User: The target is a DUF4180 domain-containing protein from Kribbella.

Target sequence: MTDQVVKYGGHVVVAVSPDGPPIKTDQDVVDLIASHYYDEVEWFALPVERLDDAFFGLSSRIAGDIVQRFVMYGHQLAIVGDISHHLADSSNLRAFVDEANRGRQVWFLPDLTTLTERLSA

Starting binder: QESFESYEEIAEKHKKIFKKLRKILREKGKNLTEEDVEEVAKFFEENGVDREDVKELIYAILKALFQ

This is the structural model for those sequences.
């Protein structure tokens, strides 16, 4: 499977392949963004399969660092997939996800269809 | 608190900056000099992005596109 570049209502979205190594460092984010440079990406839709469990442990600061890197390079980020077991384990994560979803930079969504619906609204 | 800029304003500013970077890369390609990289990095730094982070991205893009 490869990453797929798709357009929804004028928004360019890269649906990142679930097949591949974890995205966990600043360099991983840089490499991903660079590989899609000419696609003029607005949104990266990153499947939860590409994230280590440590991403969802807020004390690790991995989530904050990764999100900040995308925003710094002018991209919005959607984490797509089922994270219900992470949410059950951490009220702080649930609060973080709720706050992120109220903004426009980072969304935690169950699937790509939800992302396309929000972008079309 | 700190700034009147929202995340949305920051994201829009960075999109414009990346449009400028893409123009430079298109014009210079493999001929991009260290001075060009420093000039772009300085422009991003003036807009709140760490200079070294920008240089890292530029070199990664060049590597991905021209290797």
């Amino acid at each position: 499977m490869t990453d797929q570049v798709v357009k929804y209502g004028g928004h360019v979205v890269v649906a990142v392949s679930p097949d591949g190594p974890p995205i966990k460092t600043d360099q991983d984010v840089v490499d991903l963004i660079a590989s899609h440079y000419y696609d003029e990406v607005e949104w990266f839709a990153l499947p939860v399969e590409r994230l280590d469990d440590a991403f969802f442990g807020l004390s690790s600061r991995i989530a904050g660092d990764i999100v900040q890197r995308f925003v710094m390079y002018g991209h919005q980020l959607a984490i797509v997939g089922d994270i219900s077991h992470h949410l059950a384990d951490s009220s702080n994560l649930r609060a973080f996800v709720d706050e992120a979803n109220r903004g426009r930079q980072v969304w935690f969504l169950p699937d790509l269809t939800t992302l396309t619906e929000r972008l079309s609204a | 608190q700190e700034s009147f800029e929202s995340y949305e304003e920051i994201a829009e500013k960075h999109k414009k900056i990346f449009k400028k970077l893409r123009k430079i890369l298109r014009e210079k390609g493999k001929n991009l000099t260290e001075e060009d990289v420093e000039e772009v990095a300085k422009f991003f730094e003036e807009n709140g992005v760490d200079r070294e982070d920008v240089k890292e991205l530029i070199y990664a893009i060049l590597k991905a596109l021209f290797q």

Reply: All structures and outcomes here are computed predictions, plausible but untested by experiment.

User: What happens when binder Arg22, in the first helix, changes to Ile?

Reply: Predicted affinity is lower, so the change is dropped. Arg22 lies against target Tyr37 and Glu40, and its backbone hydrogen-bonds to Tyr37. The variant has no reliable placement, but short, uncharged Ile probably suits that acidic neighbourhood less well.

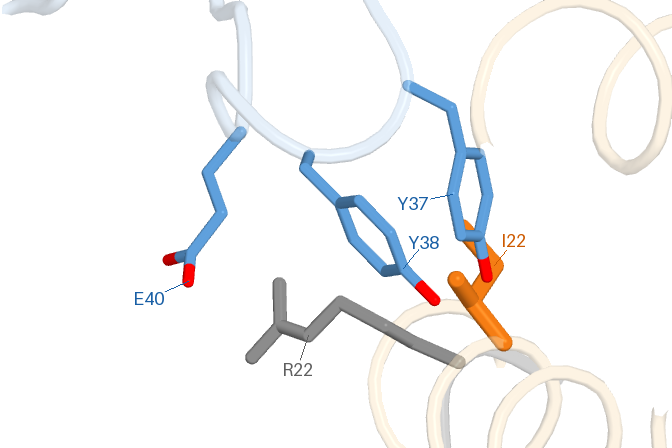
Arg22 (gray) to Ile (orange), overlaid on the earlier pose, with target Tyr37, Tyr38 and Glu40 in blue. Here and below, any dashes link polar atoms that lie close in one sampled model; the text counts only contacts that most of the models share.

User: What about Tyr7 to Trp with Phe18 to Glu, in the same helix?

Reply: The pair ranks about level and is not kept. Tyr7 touches target Val71 and Gln105, while Trp spreads across a patch including Val67, Val71, Phe96 and Val106. Glu18 only grazes target Tyr73, where Phe rested. A gain may offset a loss.

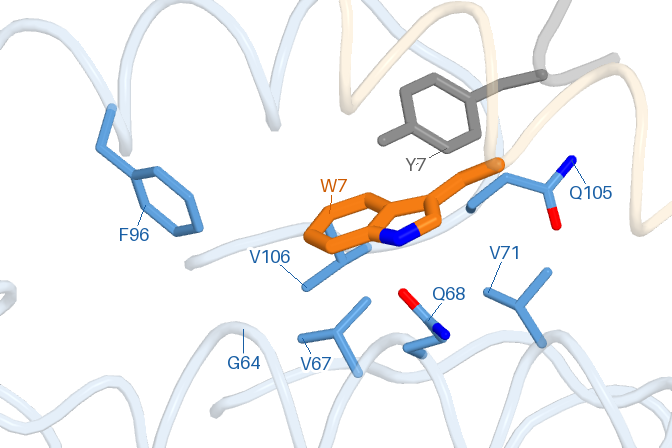
Tyr7 to Trp near target Val67, Val71, Phe96 and Val106, with the old binder overlaid on the new pose.

User: And Lys15 to Glu with Arg22 to Gln?

Reply: This is predicted to weaken binding, and the starting design stays. Lys15 only skims target Gly74, whereas Arg22 contacts target Tyr37 and Glu40. The model cannot place the variant confidently. Lost positive charge may matter, but neither change can be singled out.

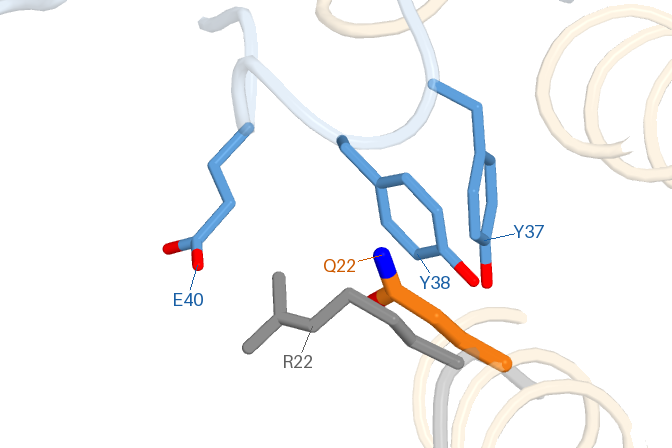
Arg22 to Gln, overlaid on the earlier pose, near target Tyr37, Tyr38 and Glu40.

User: What comes of Tyr7 to Gln with His14 to Asn?

Reply: The modelled interface improves greatly, making this the best design so far. Gln7 keeps target Val71 but leaves Gln105. Asn14, like His, touches target Met72 and hydrogen-bonds to its backbone. Binder Ala11 now meets target Val71 and Gly74, and binder Lys15 settles on Gly74. Smaller side chains may let the helix sit closer, though the credit belongs to the pair.

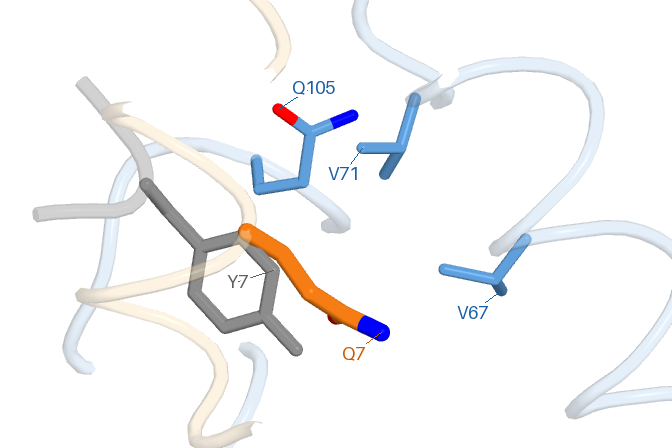
Tyr7 to Gln beside target Val67, Val71 and Gln105.

User: Building on that, what does Asn14 to Gln do?

Reply: It ranks far lower, so Asn stays. Gln still touches target Met72 but loses the hydrogen bond to its backbone. The extra methylene probably pushes the amide out of position.

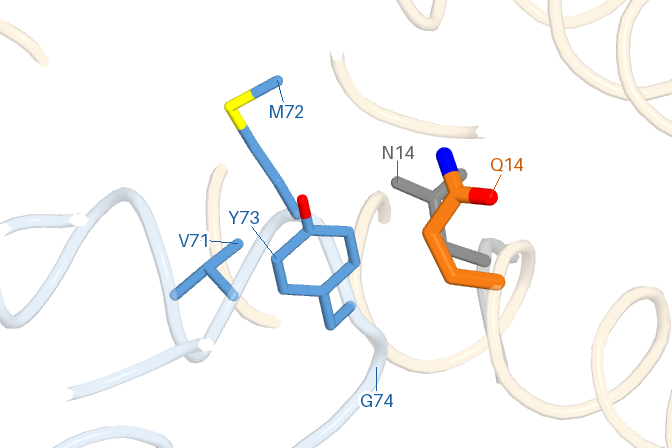
Asn14 to Gln near target Val71, Met72, Tyr73 and Gly74.

User: How does Leu21 to Met fare, further along that helix?

Reply: By the model, it is less likely to bind. Both side chains rest on target Tyr37, so the contacts leave the drop unexplained.

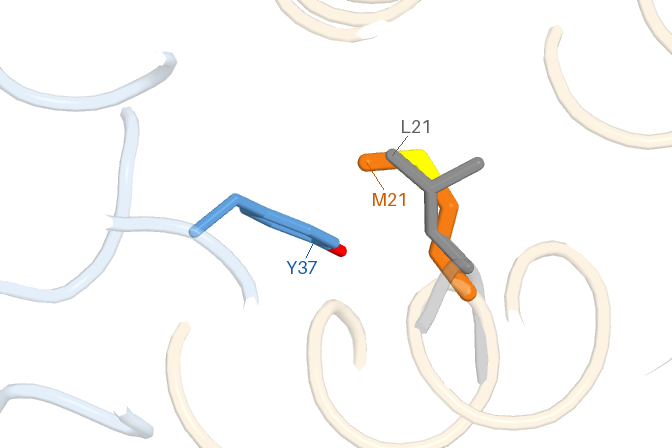
Leu21 to Met beside target Tyr37.

User: Suppose the step is Gln7 to Leu with Lys15 to Arg?

Reply: Predicted affinity is lower. Leu7 keeps target Val71, and Arg15 trades target Gly74 for a hydrogen bond to Gln105. Binder Glu8 gains hydrogen bonds to target Arg104 and Gln105, but binder Ala11 loses Val71 and Gly74, and binder Phe4 loses Val106. The new bonds apparently fail to repay the lost packing.

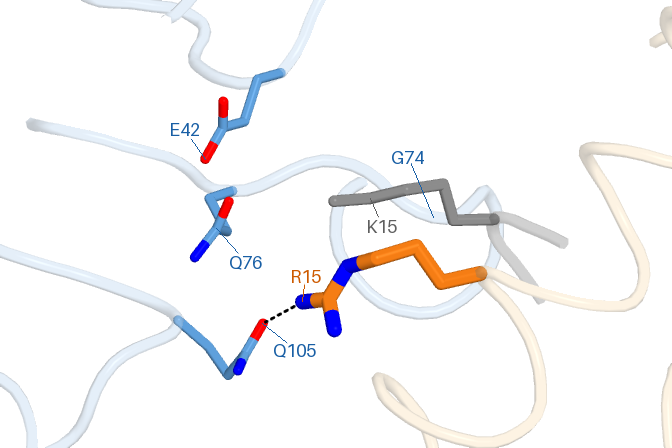
Lys15 to Arg near target Glu42, Gly74, Gln76 and Gln105.

User: What about Phe18 to Leu?

Reply: The modelled interface deteriorates sharply, with no dependable pose. Phe18 lies against target Tyr73, and its backbone hydrogen-bonds to Tyr37. Leu may fill that space poorly. Glu was tolerated here alongside Trp7, so the need for a ring may depend on the rest of the design.

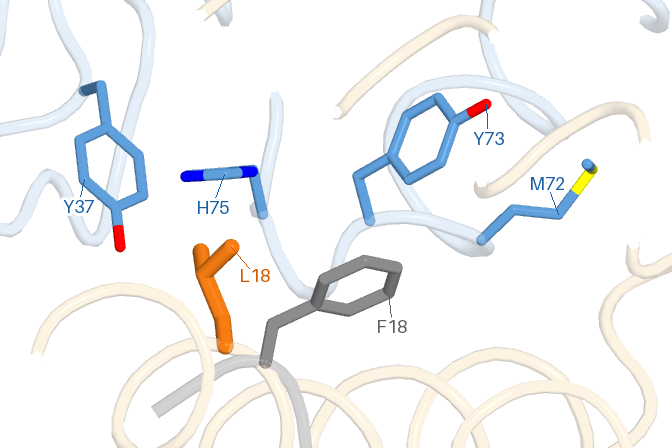
Phe18 to Leu near target Tyr37, Met72, Tyr73 and His75.

User: And Phe4 to Val, near the binder's N-terminus?

Reply: It ranks lower. Phe4 covers target Phe96, Glu99, Ala100 and Val106, while Val makes no lasting contact, probably being too short for this largely nonpolar patch. A salt bridge appears between binder Glu56 and target Arg69, without making up the difference.

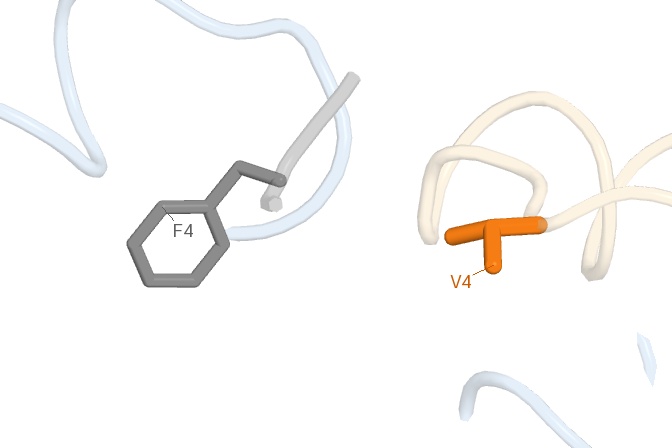
Phe4 to Val, with the old binder overlaid on the new pose and no target residue near enough to draw.

User: How about Phe18 to Lys with Leu21 to Thr?

Reply: Together they are predicted to weaken binding greatly, and the pose becomes uncertain. Phe18 and Leu21 pack against target Tyr73 and Tyr37, respectively. More polar replacements probably cover those rings poorly, though their separate effects are unknown.

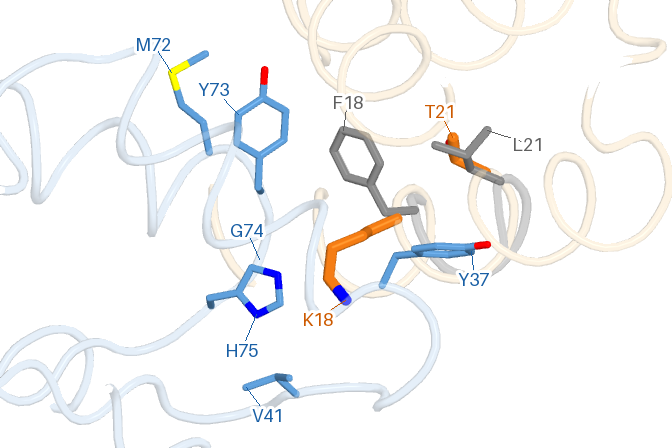
Phe18 to Lys and Leu21 to Thr near target Tyr37, Met72 and Tyr73.

User: In the third helix, what do Leu57 to Val and Leu65 to Met do?

Reply: The design is much less likely to bind, by the model, which finds no convincing placement. Leu57 contacts target Tyr73, and Leu65 contacts target Tyr38. Shorter Val or more flexible Met could loosen that fit.

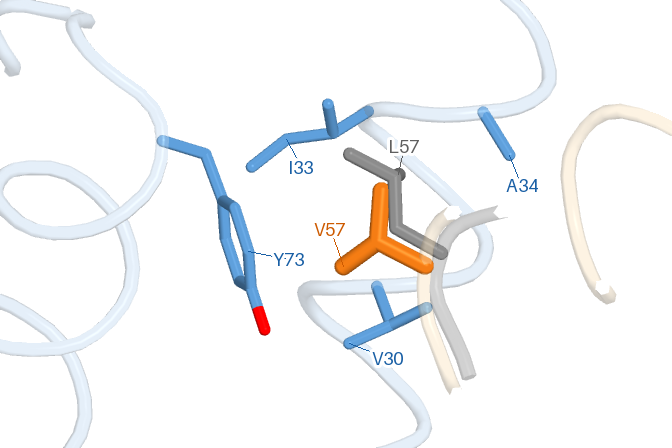
Leu57 to Val near target Val30, Ile33, Ala34 and Tyr73.

User: Back in the first helix, what about Glu8 to Ala?

Reply: Predicted affinity is higher, and this becomes the best design so far. Ala touches target Arg104 as Glu did, but binder Glu5 and Glu12 now form salt bridges with that arginine. A small, helix-favoring residue may leave Arg104 room to reach both.

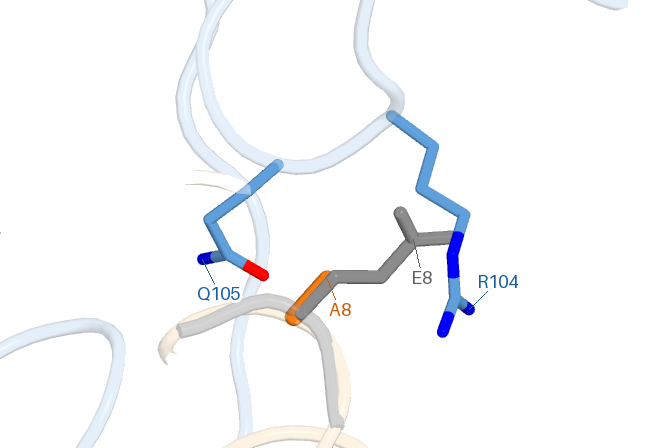
Glu8 to Ala beside target Arg104 and Gln105.

User: What if Ala8 then changes to Ser?

Reply: The modelled interface deteriorates. Ser hydrogen-bonds to target Arg104, but binder Glu12 loses its salt bridge there. The hydroxyl may draw the arginine away from a better partner.

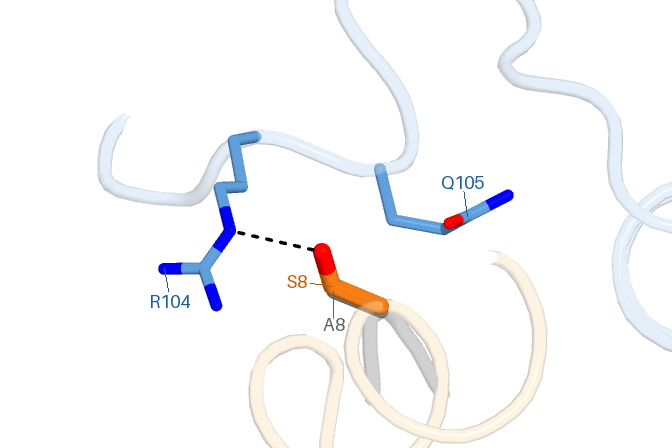
Ala8 to Ser beside target Arg104 and Gln105.

User: What does Ala60 to Glu do in the third helix?

Reply: It ranks lower. Ala only brushes target Val30, Asp31 and Ala34, whereas Glu forms a salt bridge with target Arg69 and a hydrogen bond to Tyr73. These gains don't explain the result, although shedding water from a carboxylate can be costly.

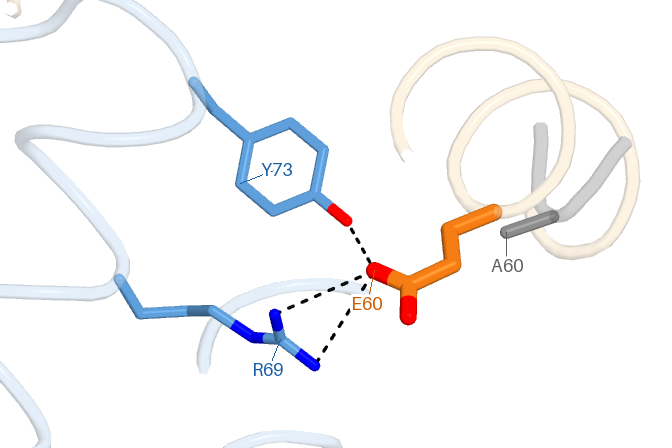
Ala60 to Glu near target Arg69 and Tyr73, with the old binder overlaid on the new pose.

User: And Ala8 to Thr?

Reply: Thr is predicted to weaken binding. It makes only glancing contact with target Arg104 and Gln105, and binder Glu5 and Glu12 both lose their salt bridges. Its branched shape may disturb the arrangement that Ala permits.

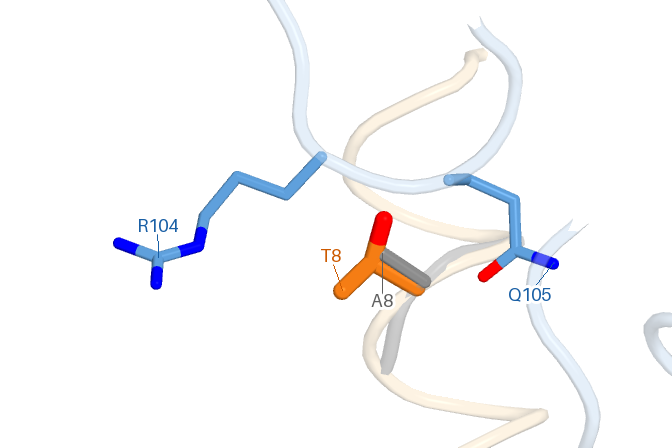
Ala8 to Thr beside target Arg104 and Gln105.

User: How does Arg22 to Trp fare?

Reply: Predicted affinity is much lower. Here Arg22 hydrogen-bonds to the backbone of target Tyr37 and touches Tyr37, Tyr38 and Glu40, while Trp retains only the Tyr37 packing. Binder Leu65 shifts from Tyr38 to Tyr37, and binder Lys15 gains a salt bridge with target Glu42. Every replacement tried suggests that this site prefers arginine's reach and charge.

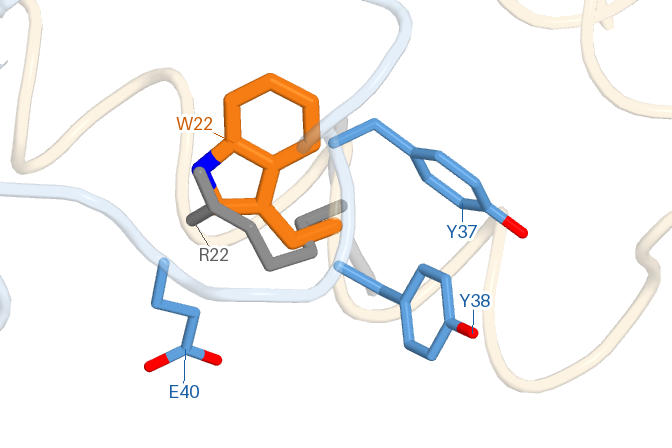
Arg22 to Trp near target Tyr37, Tyr38 and Glu40.

User: What about Ala8 to Asn?

Reply: The modelled interface is about as good as before, so Ala stays. Asn hydrogen-bonds to target Arg104 and Gln105, and binder Glu12 and Lys15 bond to target Gln76. These gains seem to balance the loss of both salt bridges to Arg104.

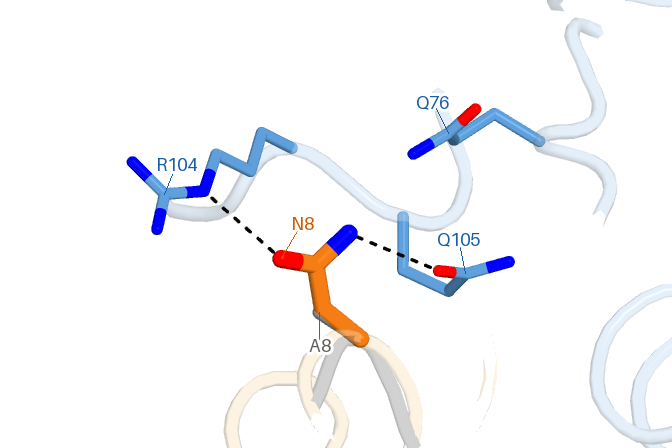
Ala8 to Asn near target Gln76, Arg104 and Gln105.

User: What happens with Asp53 to Ser, in the third helix?

Reply: It ranks higher and becomes the best design so far. A hydrogen bond replaces the salt bridge to target Arg69, while the Met72 contact and the backbone bond to Tyr73 persist. Binder Arg26 gains a backbone bond to target Tyr38, and binder Glu56 leaves target Val30. A small neutral group may be easier to bury beside Met72.

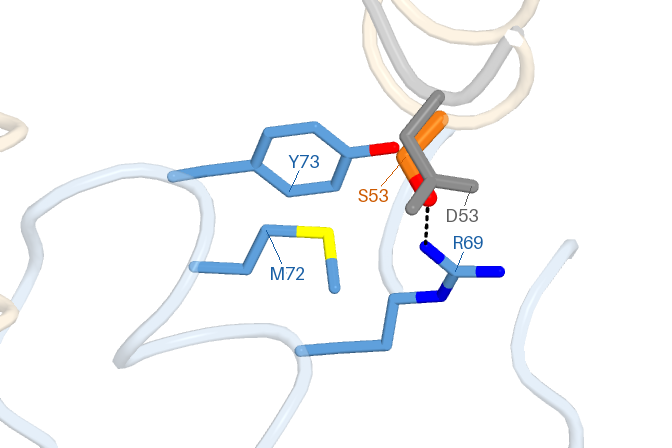
Asp53 to Ser near target Arg69, Met72 and Tyr73.

User: And Ala11 to Ser with Asp50 to Pro?

Reply: Predicted affinity is essentially unchanged, so neither is kept. Ser11 retains target Val71 and trades Gly74 for hydrogen bonds to Gln105 and the His75 backbone. In a binder loop, Pro50 reaches target Met72, where Asp had no stable contact. Binder Arg26 loses its bond to target Tyr38, perhaps offsetting the gains.

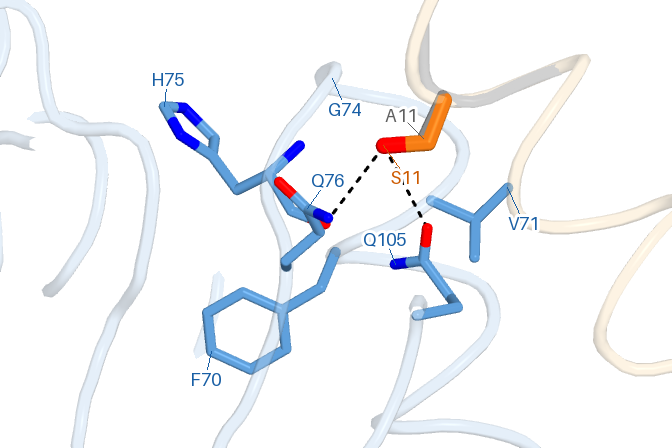
Ala11 to Ser near target Val71, Gly74, His75 and Gln105.

User: Which design comes out best overall?

Reply: The one carrying Tyr7 to Gln, Glu8 to Ala, His14 to Asn and Asp53 to Ser. It ranks far higher than the start, and its interface is predicted with confidence.

Final binder: QESFESQAEIAEKNKKIFKKLRKILREKGKNLTEEDVEEVAKFFEENGVDRESVKELIYAILKALFQ

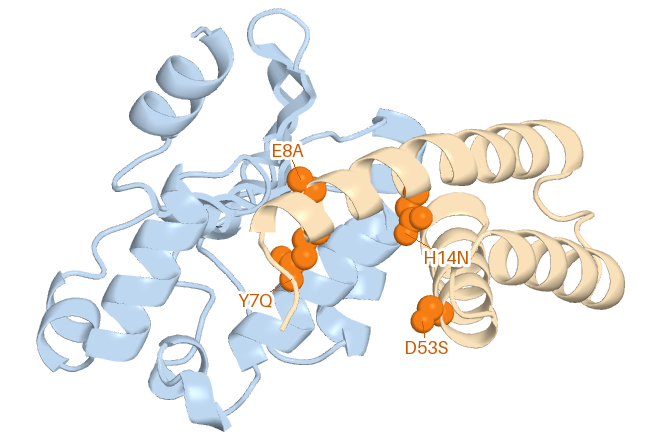
The final complex, with the target pale blue, the binder pale orange and the changed side chains as orange spheres.

User: What does this target want from a binder?

Reply: The predictions favor close packing by the binder's first and third helices. Large nonpolar side chains cover the target's rings: Phe4 on Phe96, Phe18 and Leu57 on Tyr73, Leu21 and Ile61 on Tyr37, and Leu65 on Tyr38. Binder Gln7 and Ala11 fit against target Val71.

The favored polar contacts depend on reach. Binder Asn14 bonds to the target's Met72 backbone, and binder Arg22 to the Tyr37 backbone beside Glu40. Binder Ala8 suits target Arg104, with an acidic neighbour supplying the salt bridge, and small, neutral Ser53 suits target Arg69.

The predictions argue against shrinking Phe4 or Phe18, lengthening Asn14, replacing Arg22, or putting Ser or Thr at position 8 or Glu at position 60. Extra hydrogen bonds and salt bridges are no guarantee of higher predicted affinity, especially when they displace existing packing.